Mutating a minibinder against the lipoyl-binding domain of yeast dihydrolipoyllysine-residue succinyltransferase

The target was the lipoyl-binding domain of the dihydrolipoyllysine-residue succinyltransferase component of the mitochondrial 2-oxoglutarate dehydrogenase complex from Saccharomyces cerevisiae.

Target sequence: STSIEVPPMAESLTEGSLKEYTKNVGDFIKEDELLATIETDKIDIEVNSPVSGTVTKLNFKPEDTVTVGEELAQVE

Starting binder sequence: MRKRFRDMSREEKIEFLKERVRKKDPEMGEKVGEFLEHPEIFNSYEKSEIKQYILLQIADEEPDEYEDAREFLRENMEKIREKKRKAAEEAQ

Here is the predicted structure of the unmutated complex.
């Protein structure tokens, strides 16, 4: 399986909050398809899946604080 | 007056975005050009980094163009993905 993590952020951004996931556990996601949006005070960061597969785990809820390296989801 | 981002051609949009990033970080500015034409050569983290730089520069310097630029980044990626899918189908 593949762990999809909060990506590195530009130096002026240190953390964000989960805005939304586009998929539910059990849904199929394509490589490079949008999985999650992370809201910051300046921009929204779009997180795409690096692989195609079935979403097996979603680790956060909307408005939860997320930081670089934390696991957002798993895809198998 | 100055042409709005939404009225620019694809080539003009690419140059506009590239120049805004190049002003602050010439190396990243070159990556922006490569990314917008050939995103497949970058991994997921590199793509995220490049998109963040673009959007931060636009949000700071050209806030009225931010939403159109954000939409262009999404649309450009989808067009390139579609082109690759079509090419793969034709090669079968």

Every structure and binding outcome described here was computed, and none was measured.

Variant 1 made S48E, R74L and R85L in the starting design, the initial running best. Binder Ser48 had grazed target Pro7, Pro8 and Ile45, Arg74 had formed a salt bridge with target Glu46, and Arg85 had no stable contact. The variant was predicted to bind worse. Glu48 rested against target Pro7, while Leu74 touched Glu46 without being able to pair with its charge. The lost salt bridge was a plausible cause, though the mutations were not separated.

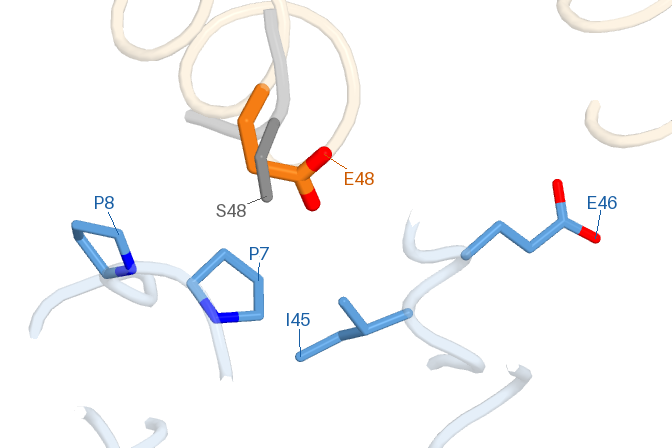
S48E near target Pro7, Pro8, Ile45 and Glu46, with the old side chain gray, the new one orange and target residues blue. Only one of the repeated predictions is pictured each time, with dashes for its possible hydrogen bonds; the text follows the consensus of the predictions, so the two can differ.

Variant 2 combined P26G, S48T and D68E. Of the old binder residues, only Ser48 had reached the target, lightly, at Pro7, Pro8 and Ile45. Predicted binding was worse. Thr48 leaned on target Pro7, and binder Arg81 gained a hydrogen bond to the backbone of target Glu31. Crowding at position 48 or a helix loosened by glycine might have contributed, but the contacts showed no clear cause.

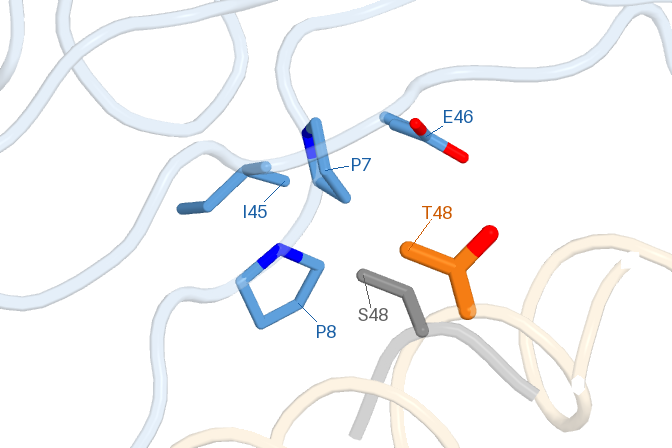
S48T beside target Pro7, Pro8, Ile45 and Glu46.

Variant 3, R81W, replaced a helix 4 arginine that lay against target Asp32. Predicted binding stayed about the same. The tryptophan only brushed target Lys30, suggesting that the Asp32 contact contributed little.

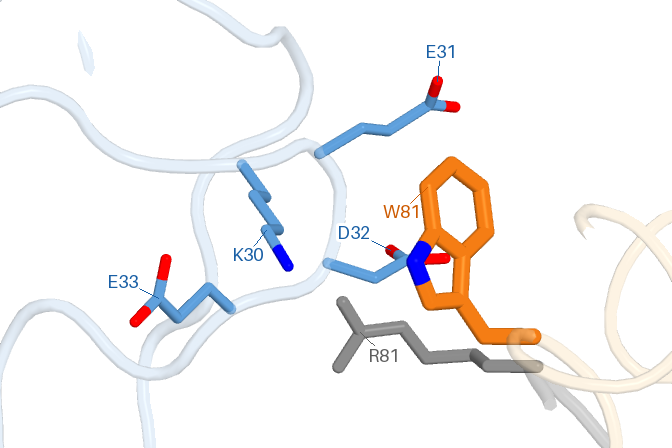
R81W near target Lys30, Glu31, Asp32 and Glu33.

Variant 4 was K51M, at a helix 3 lysine in marginal contact with target Glu46 and Asn48. It was predicted to bind about as well as the running best. Methionine made no lasting contact, so the lysine's charge appeared dispensable.

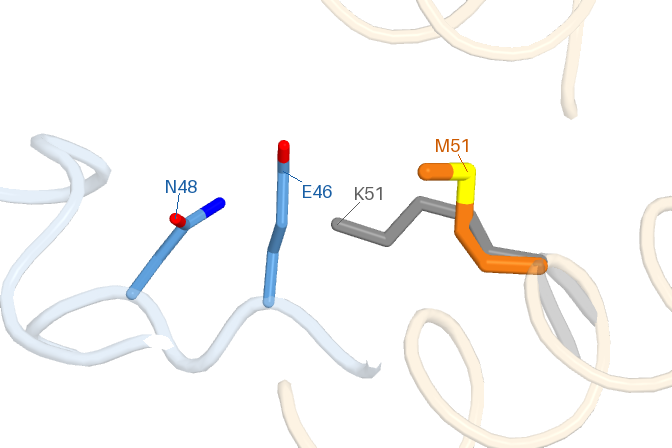
K51M with target Glu46 and Asn48.

Variant 5 carried L56F, R74D and R81Q. Binder Leu56 had nestled against target Leu13, Lys42 and Ile43, Arg74 had paired with target Glu46, and Arg81 had touched target Asp32. The model predicted far worse binding and gave no reliable placement of the binder. Phenylalanine may have been too bulky, and aspartate may have repelled Glu46, but neither was tested alone.

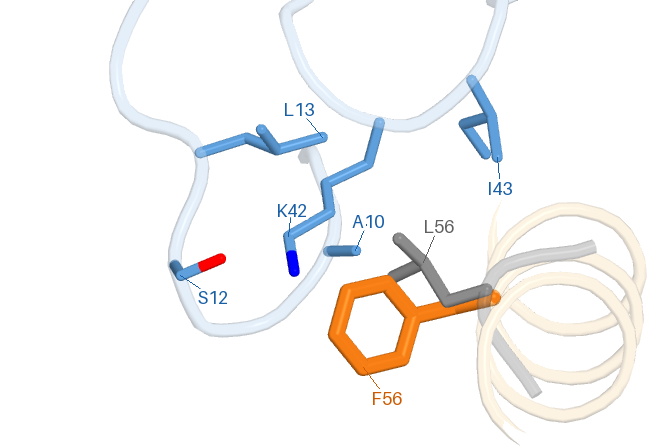
L56F among target Ala10, Leu13, Lys42 and Ile43.

Variant 6, K51N, returned to the binder lysine that skimmed target Glu46 and Asn48. The prediction was essentially unchanged. Asparagine, like methionine, did not engage the target, again suggesting a tolerant position.

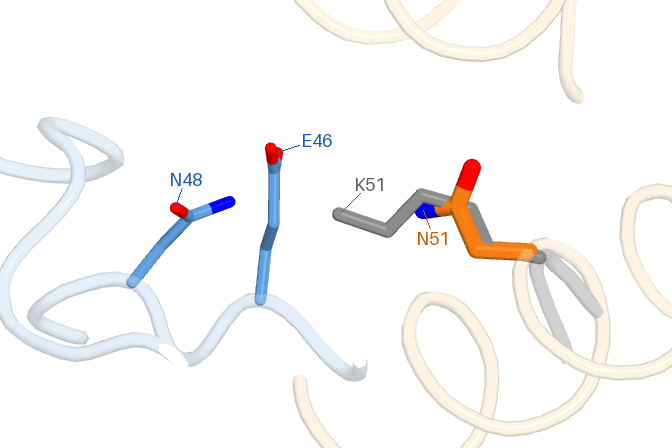
K51N with target Glu46 and Asn48.

Variant 7 introduced L55V, L56K and R74K. Both binder leucines had covered target Ile43, Leu56 had also met Leu13 and Lys42, and Arg74 had bridged to target Glu46. This variant was predicted to bind far worse, and its position on the target was uncertain. Shortening one leucine and putting a charge in place of the other probably spoiled the hydrophobic contact, although a role for R74K could not be excluded.

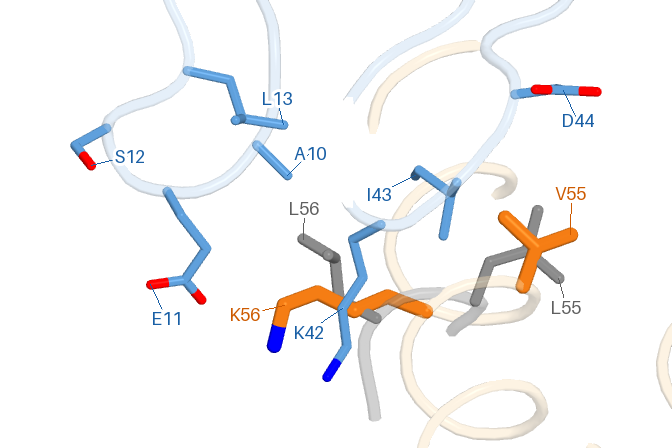
L56K and L55V near target Leu13, Lys42, Ile43 and Asp44.

Variant 8 was V32A, in binder helix 2, where the valine had no regular contact with the target. Predicted binding held level. Alanine made no contact either, as expected away from the interface.

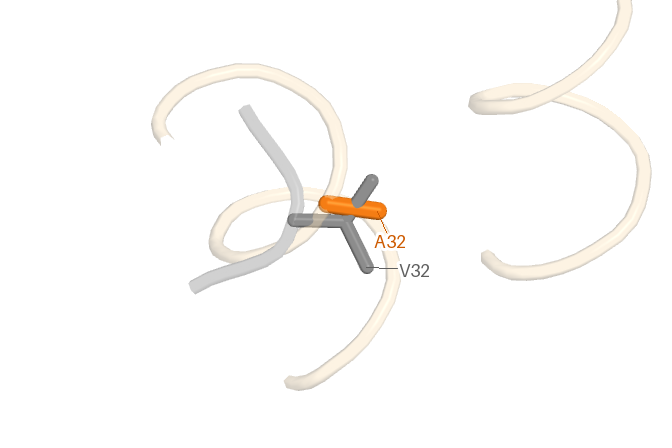
V32A, with no target residue close enough to be drawn.

Variant 9 made L56R alone, replacing the binder leucine set against target Leu13, Lys42 and Ile43. It was predicted to bind worse. Arginine kept Lys42 and Ile43 and reached target Glu11, but lost Leu13. Binder Asp60 gained a salt bridge with target Lys42, which apparently did not make up for placing a charged side chain on a hydrophobic patch.

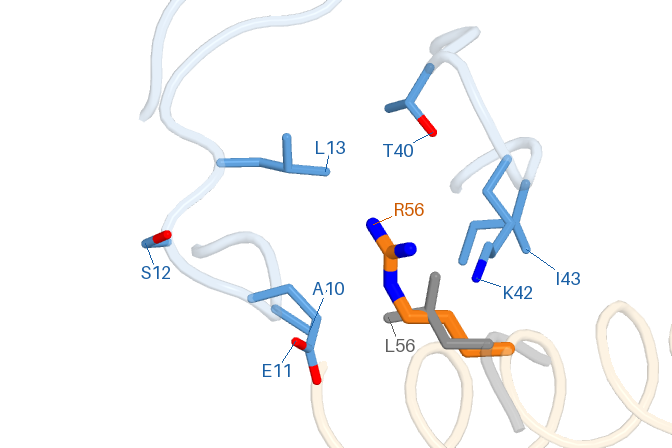
L56R among target Glu11, Leu13, Lys42 and Ile43.

Variant 10, Y45L, replaced a helix 3 tyrosine lying on target Pro7 and Pro8. It was predicted to bind better and became the running best. Leucine touched only Pro8. A smaller nonpolar side chain may have fitted this proline loop more easily, but the contacts alone did not explain the gain.

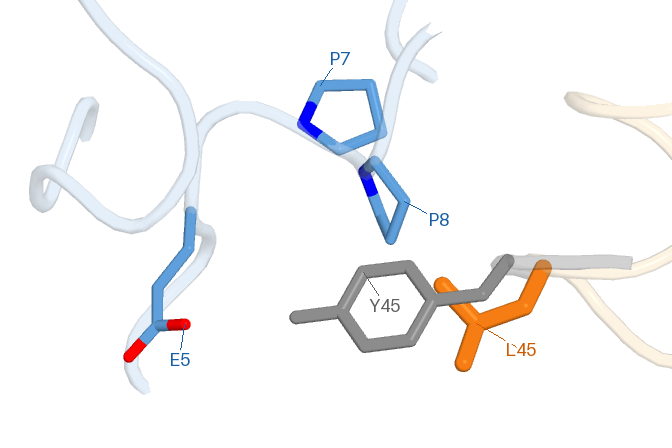
Y45L beside target Glu5, Pro7 and Pro8.

Variant 11 added K51A to the new running best, removing the binder lysine's faint contact with target Glu46 and Asn48. Predicted binding was neither better nor worse. Alanine did not reach the target, and binder Arg81 gave up a salt bridge with target Asp32 and sat near the positive Lys30. Neither binder position seemed critical.

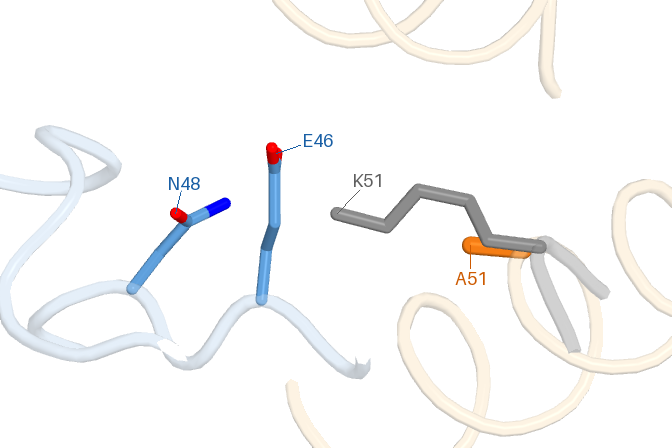
K51A with target Glu46 and Asn48.

Variant 12 was Y66A. This helix 4 tyrosine had pressed against target Ile43 and hydrogen bonded to the backbone of target Asp44. Worse binding was predicted. Alanine made neither contact, and the binder shifted, with its Ser44 now meeting target Glu31, Asp32 and Pro50. Binder Leu45 lost target Pro8, and binder Gln52 lost its hydrogen bond to Pro8 and its contact with Met9. The tyrosine therefore seemed to fix the binder's orientation.

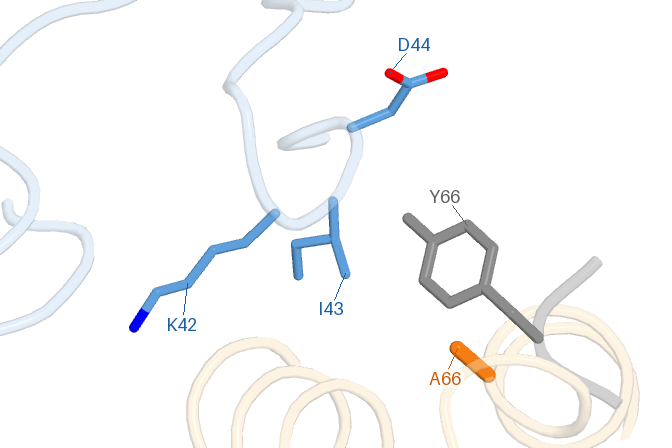
Y66A near target Lys42, Ile43 and Asp44.

Variant 13 made Q52E. Binder Gln52, in helix 3, had hydrogen bonded to the backbone of target Pro8 and Ala10 while tucked against Met9, Ile43 and Ile45. The variant was predicted to bind far worse, with no dependable bound arrangement. Glutamate has nearly the same shape but lacks the amide that donates hydrogen bonds, and it would probably leave an unpaired charge among nonpolar residues.

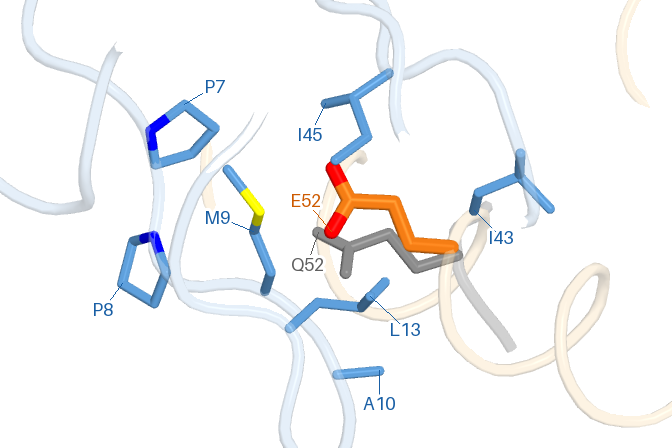
Q52E surrounded by target Pro8, Met9, Ala10, Ile43 and Ile45.

Variant 14 was R70Y. Binder Arg70 had paired with target Asp44 and Glu46 in the starting design, but in the running best it sat near the like charge of target Lys19. Predicted binding was better, and this variant became the running best. Tyrosine lay across target Asp44 and Glu46 and hydrogen bonded to Glu46. It likely helped by removing a repulsion and offering this acidic strand both a flat surface and a hydroxyl.

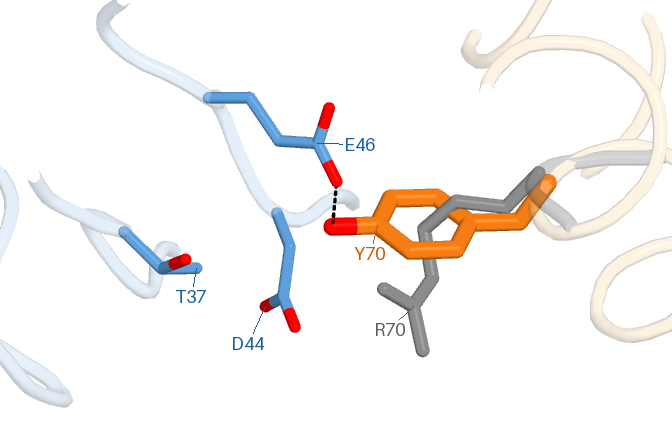
R70Y with target Thr37, Asp44 and Glu46.

Variant 15, S44T, changed a helix 3 serine that just reached target Pro50. It made no appreciable difference to predicted binding. Threonine brushed target Asn48, Ser49 and Pro50. Binder Lys51 gained a salt bridge with target Glu46 while binder Arg81 stopped resting on target Asp32, and these peripheral changes seemed to count for little.

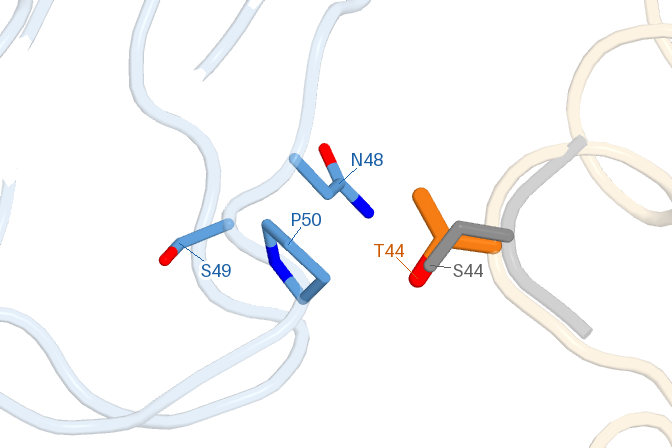
S44T near target Asn48, Ser49 and Pro50.

Variant 16 combined S44T, Q57R and A59Q, all in helix 3. Binder Ser44 had grazed target Pro50, Gln57 had no consistent partner, and Ala59 had only skimmed target Lys42 and Ile43. The combination was predicted to bind better, and all three mutations entered the running best. Arg57 formed a salt bridge with target Glu11, and Gln59 lay against target Lys42 and hydrogen bonded to its backbone. Binder Gln52, Tyr53 and Leu56 also closed onto target Ala10. Since S44T alone had been neutral, the gain probably came from Q57R, A59Q or both, which tied the helix to the target's loops.

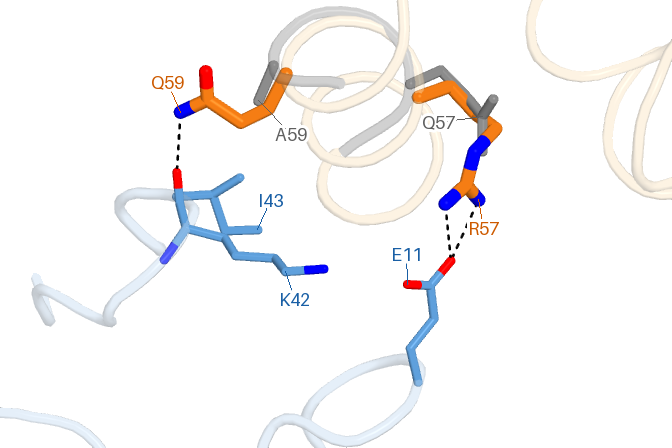
A59Q and Q57R with target Glu11, Lys42 and Ile43.

Variant 17, Y66F, removed only the hydroxyl of the binder tyrosine that touched target Ile43 and bonded to the Asp44 backbone. Predicted binding was far worse. The ring stayed on Ile43, but the hydrogen bond was gone. Binder Gln59 and Arg81 also lost their bonds to the backbone of target Lys42 and Asp32, respectively, and binder Tyr70 came off Asp44. Taken with Y66A, this suggested that the hydroxyl anchored the surrounding interface in a way the ring alone could not.

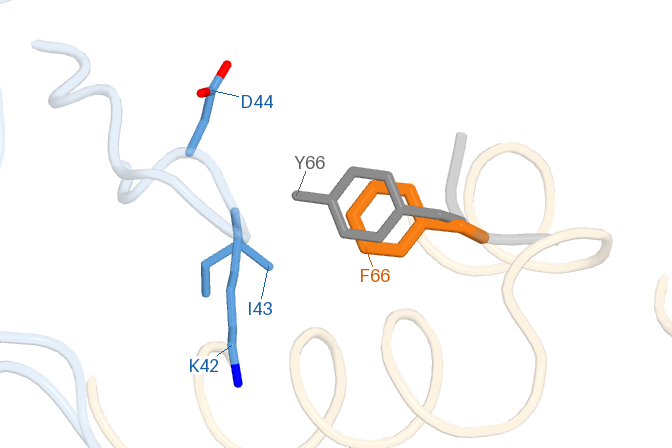
Y66F near target Lys42, Ile43 and Asp44.

Variant 18 made L56V, Q59V and R81K. Binder Leu56 had spanned target Ala10, Glu11, Leu13, Lys42 and Ile43, Gln59 had bonded to the Lys42 backbone, and Arg81 had held target Asp32 by charge and through its backbone. The result was far worse predicted binding. Val56 reached only Ile43, Val59 touched Lys42 and Ile43 without a hydrogen bond, and binder Tyr53 lost Ala10. Lys81 preserved the Asp32 interactions, so the short valines were the likelier cause.

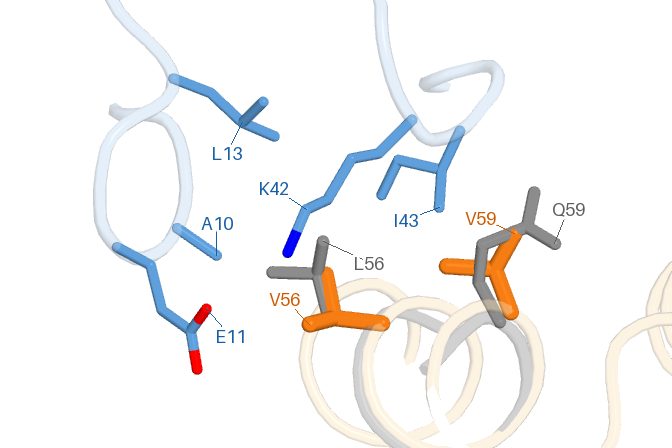
L56V and Q59V with target Ala10, Leu13, Lys42 and Ile43.

Variant 19 carried Y53F, L56K and Y70H. Binder Tyr53 had rested on target Ala10, Leu56 had filled the space between Ala10, Glu11, Leu13, Lys42 and Ile43, and Tyr70 had covered target Asp44 and bonded to Glu46. It was predicted to bind far worse, and no convincing complex emerged. A charge at position 56 was again a suspect, though the loss of either tyrosine could have contributed.

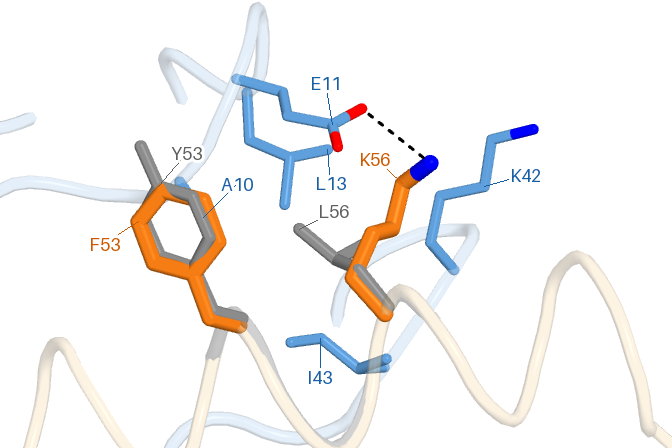
L56K and Y53F near target Ala10, Glu11, Leu13, Lys42 and Ile43.

The best design overall was variant 16, carrying S44T, Y45L, Q57R, A59Q and R70Y. It was predicted to bind far better than the starting design, with a confidently modelled interface.

Final binder sequence: MRKRFRDMSREEKIEFLKERVRKKDPEMGEKVGEFLEHPEIFNTLEKSEIKQYILLRIQDEEPDEYEDAYEFLRENMEKIREKKRKAAEEAQ

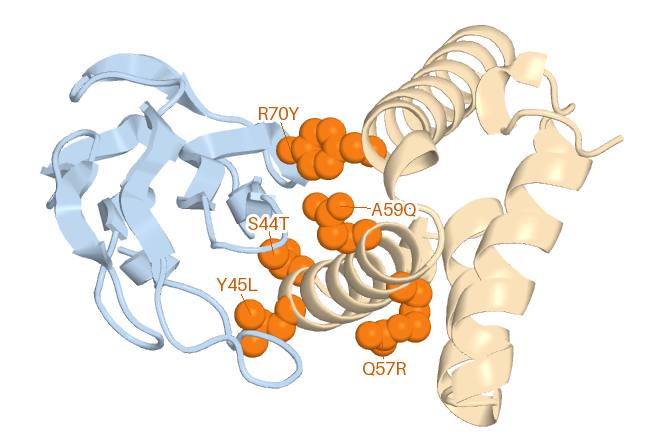
The whole final complex, with the target pale blue, the binder pale orange and side chains that differ from the start as orange spheres.

The predictions favored a binder that covered the target's nonpolar patch around Ile43 and hydrogen bonded to the backbone on either side. That called for glutamine at binder position 52, facing target Pro8 and Ala10, and tyrosine with its hydroxyl at 66, facing target Asp44. Between them, leucine suited position 56, where every variant carrying a charged, shorter or bulkier residue fared worse, though only arginine was tested alone. Binder Leu55 added to the cover over Ile43.

Around this core, the predictions preferred leucine to tyrosine at binder position 45, against target Pro8, and tyrosine to arginine at 70, over target Asp44 and Glu46. Binder Arg57 and Gln59 were favored together, reaching target Glu11 and Lys42. Binder Arg74 seemed worth keeping opposite Glu46, although it was never changed alone, whereas positions 32, 44, 51 and 81 tolerated the single mutations tried. The main things to avoid were a charge at binder position 52 or 56 and the loss of the Tyr66 hydroxyl.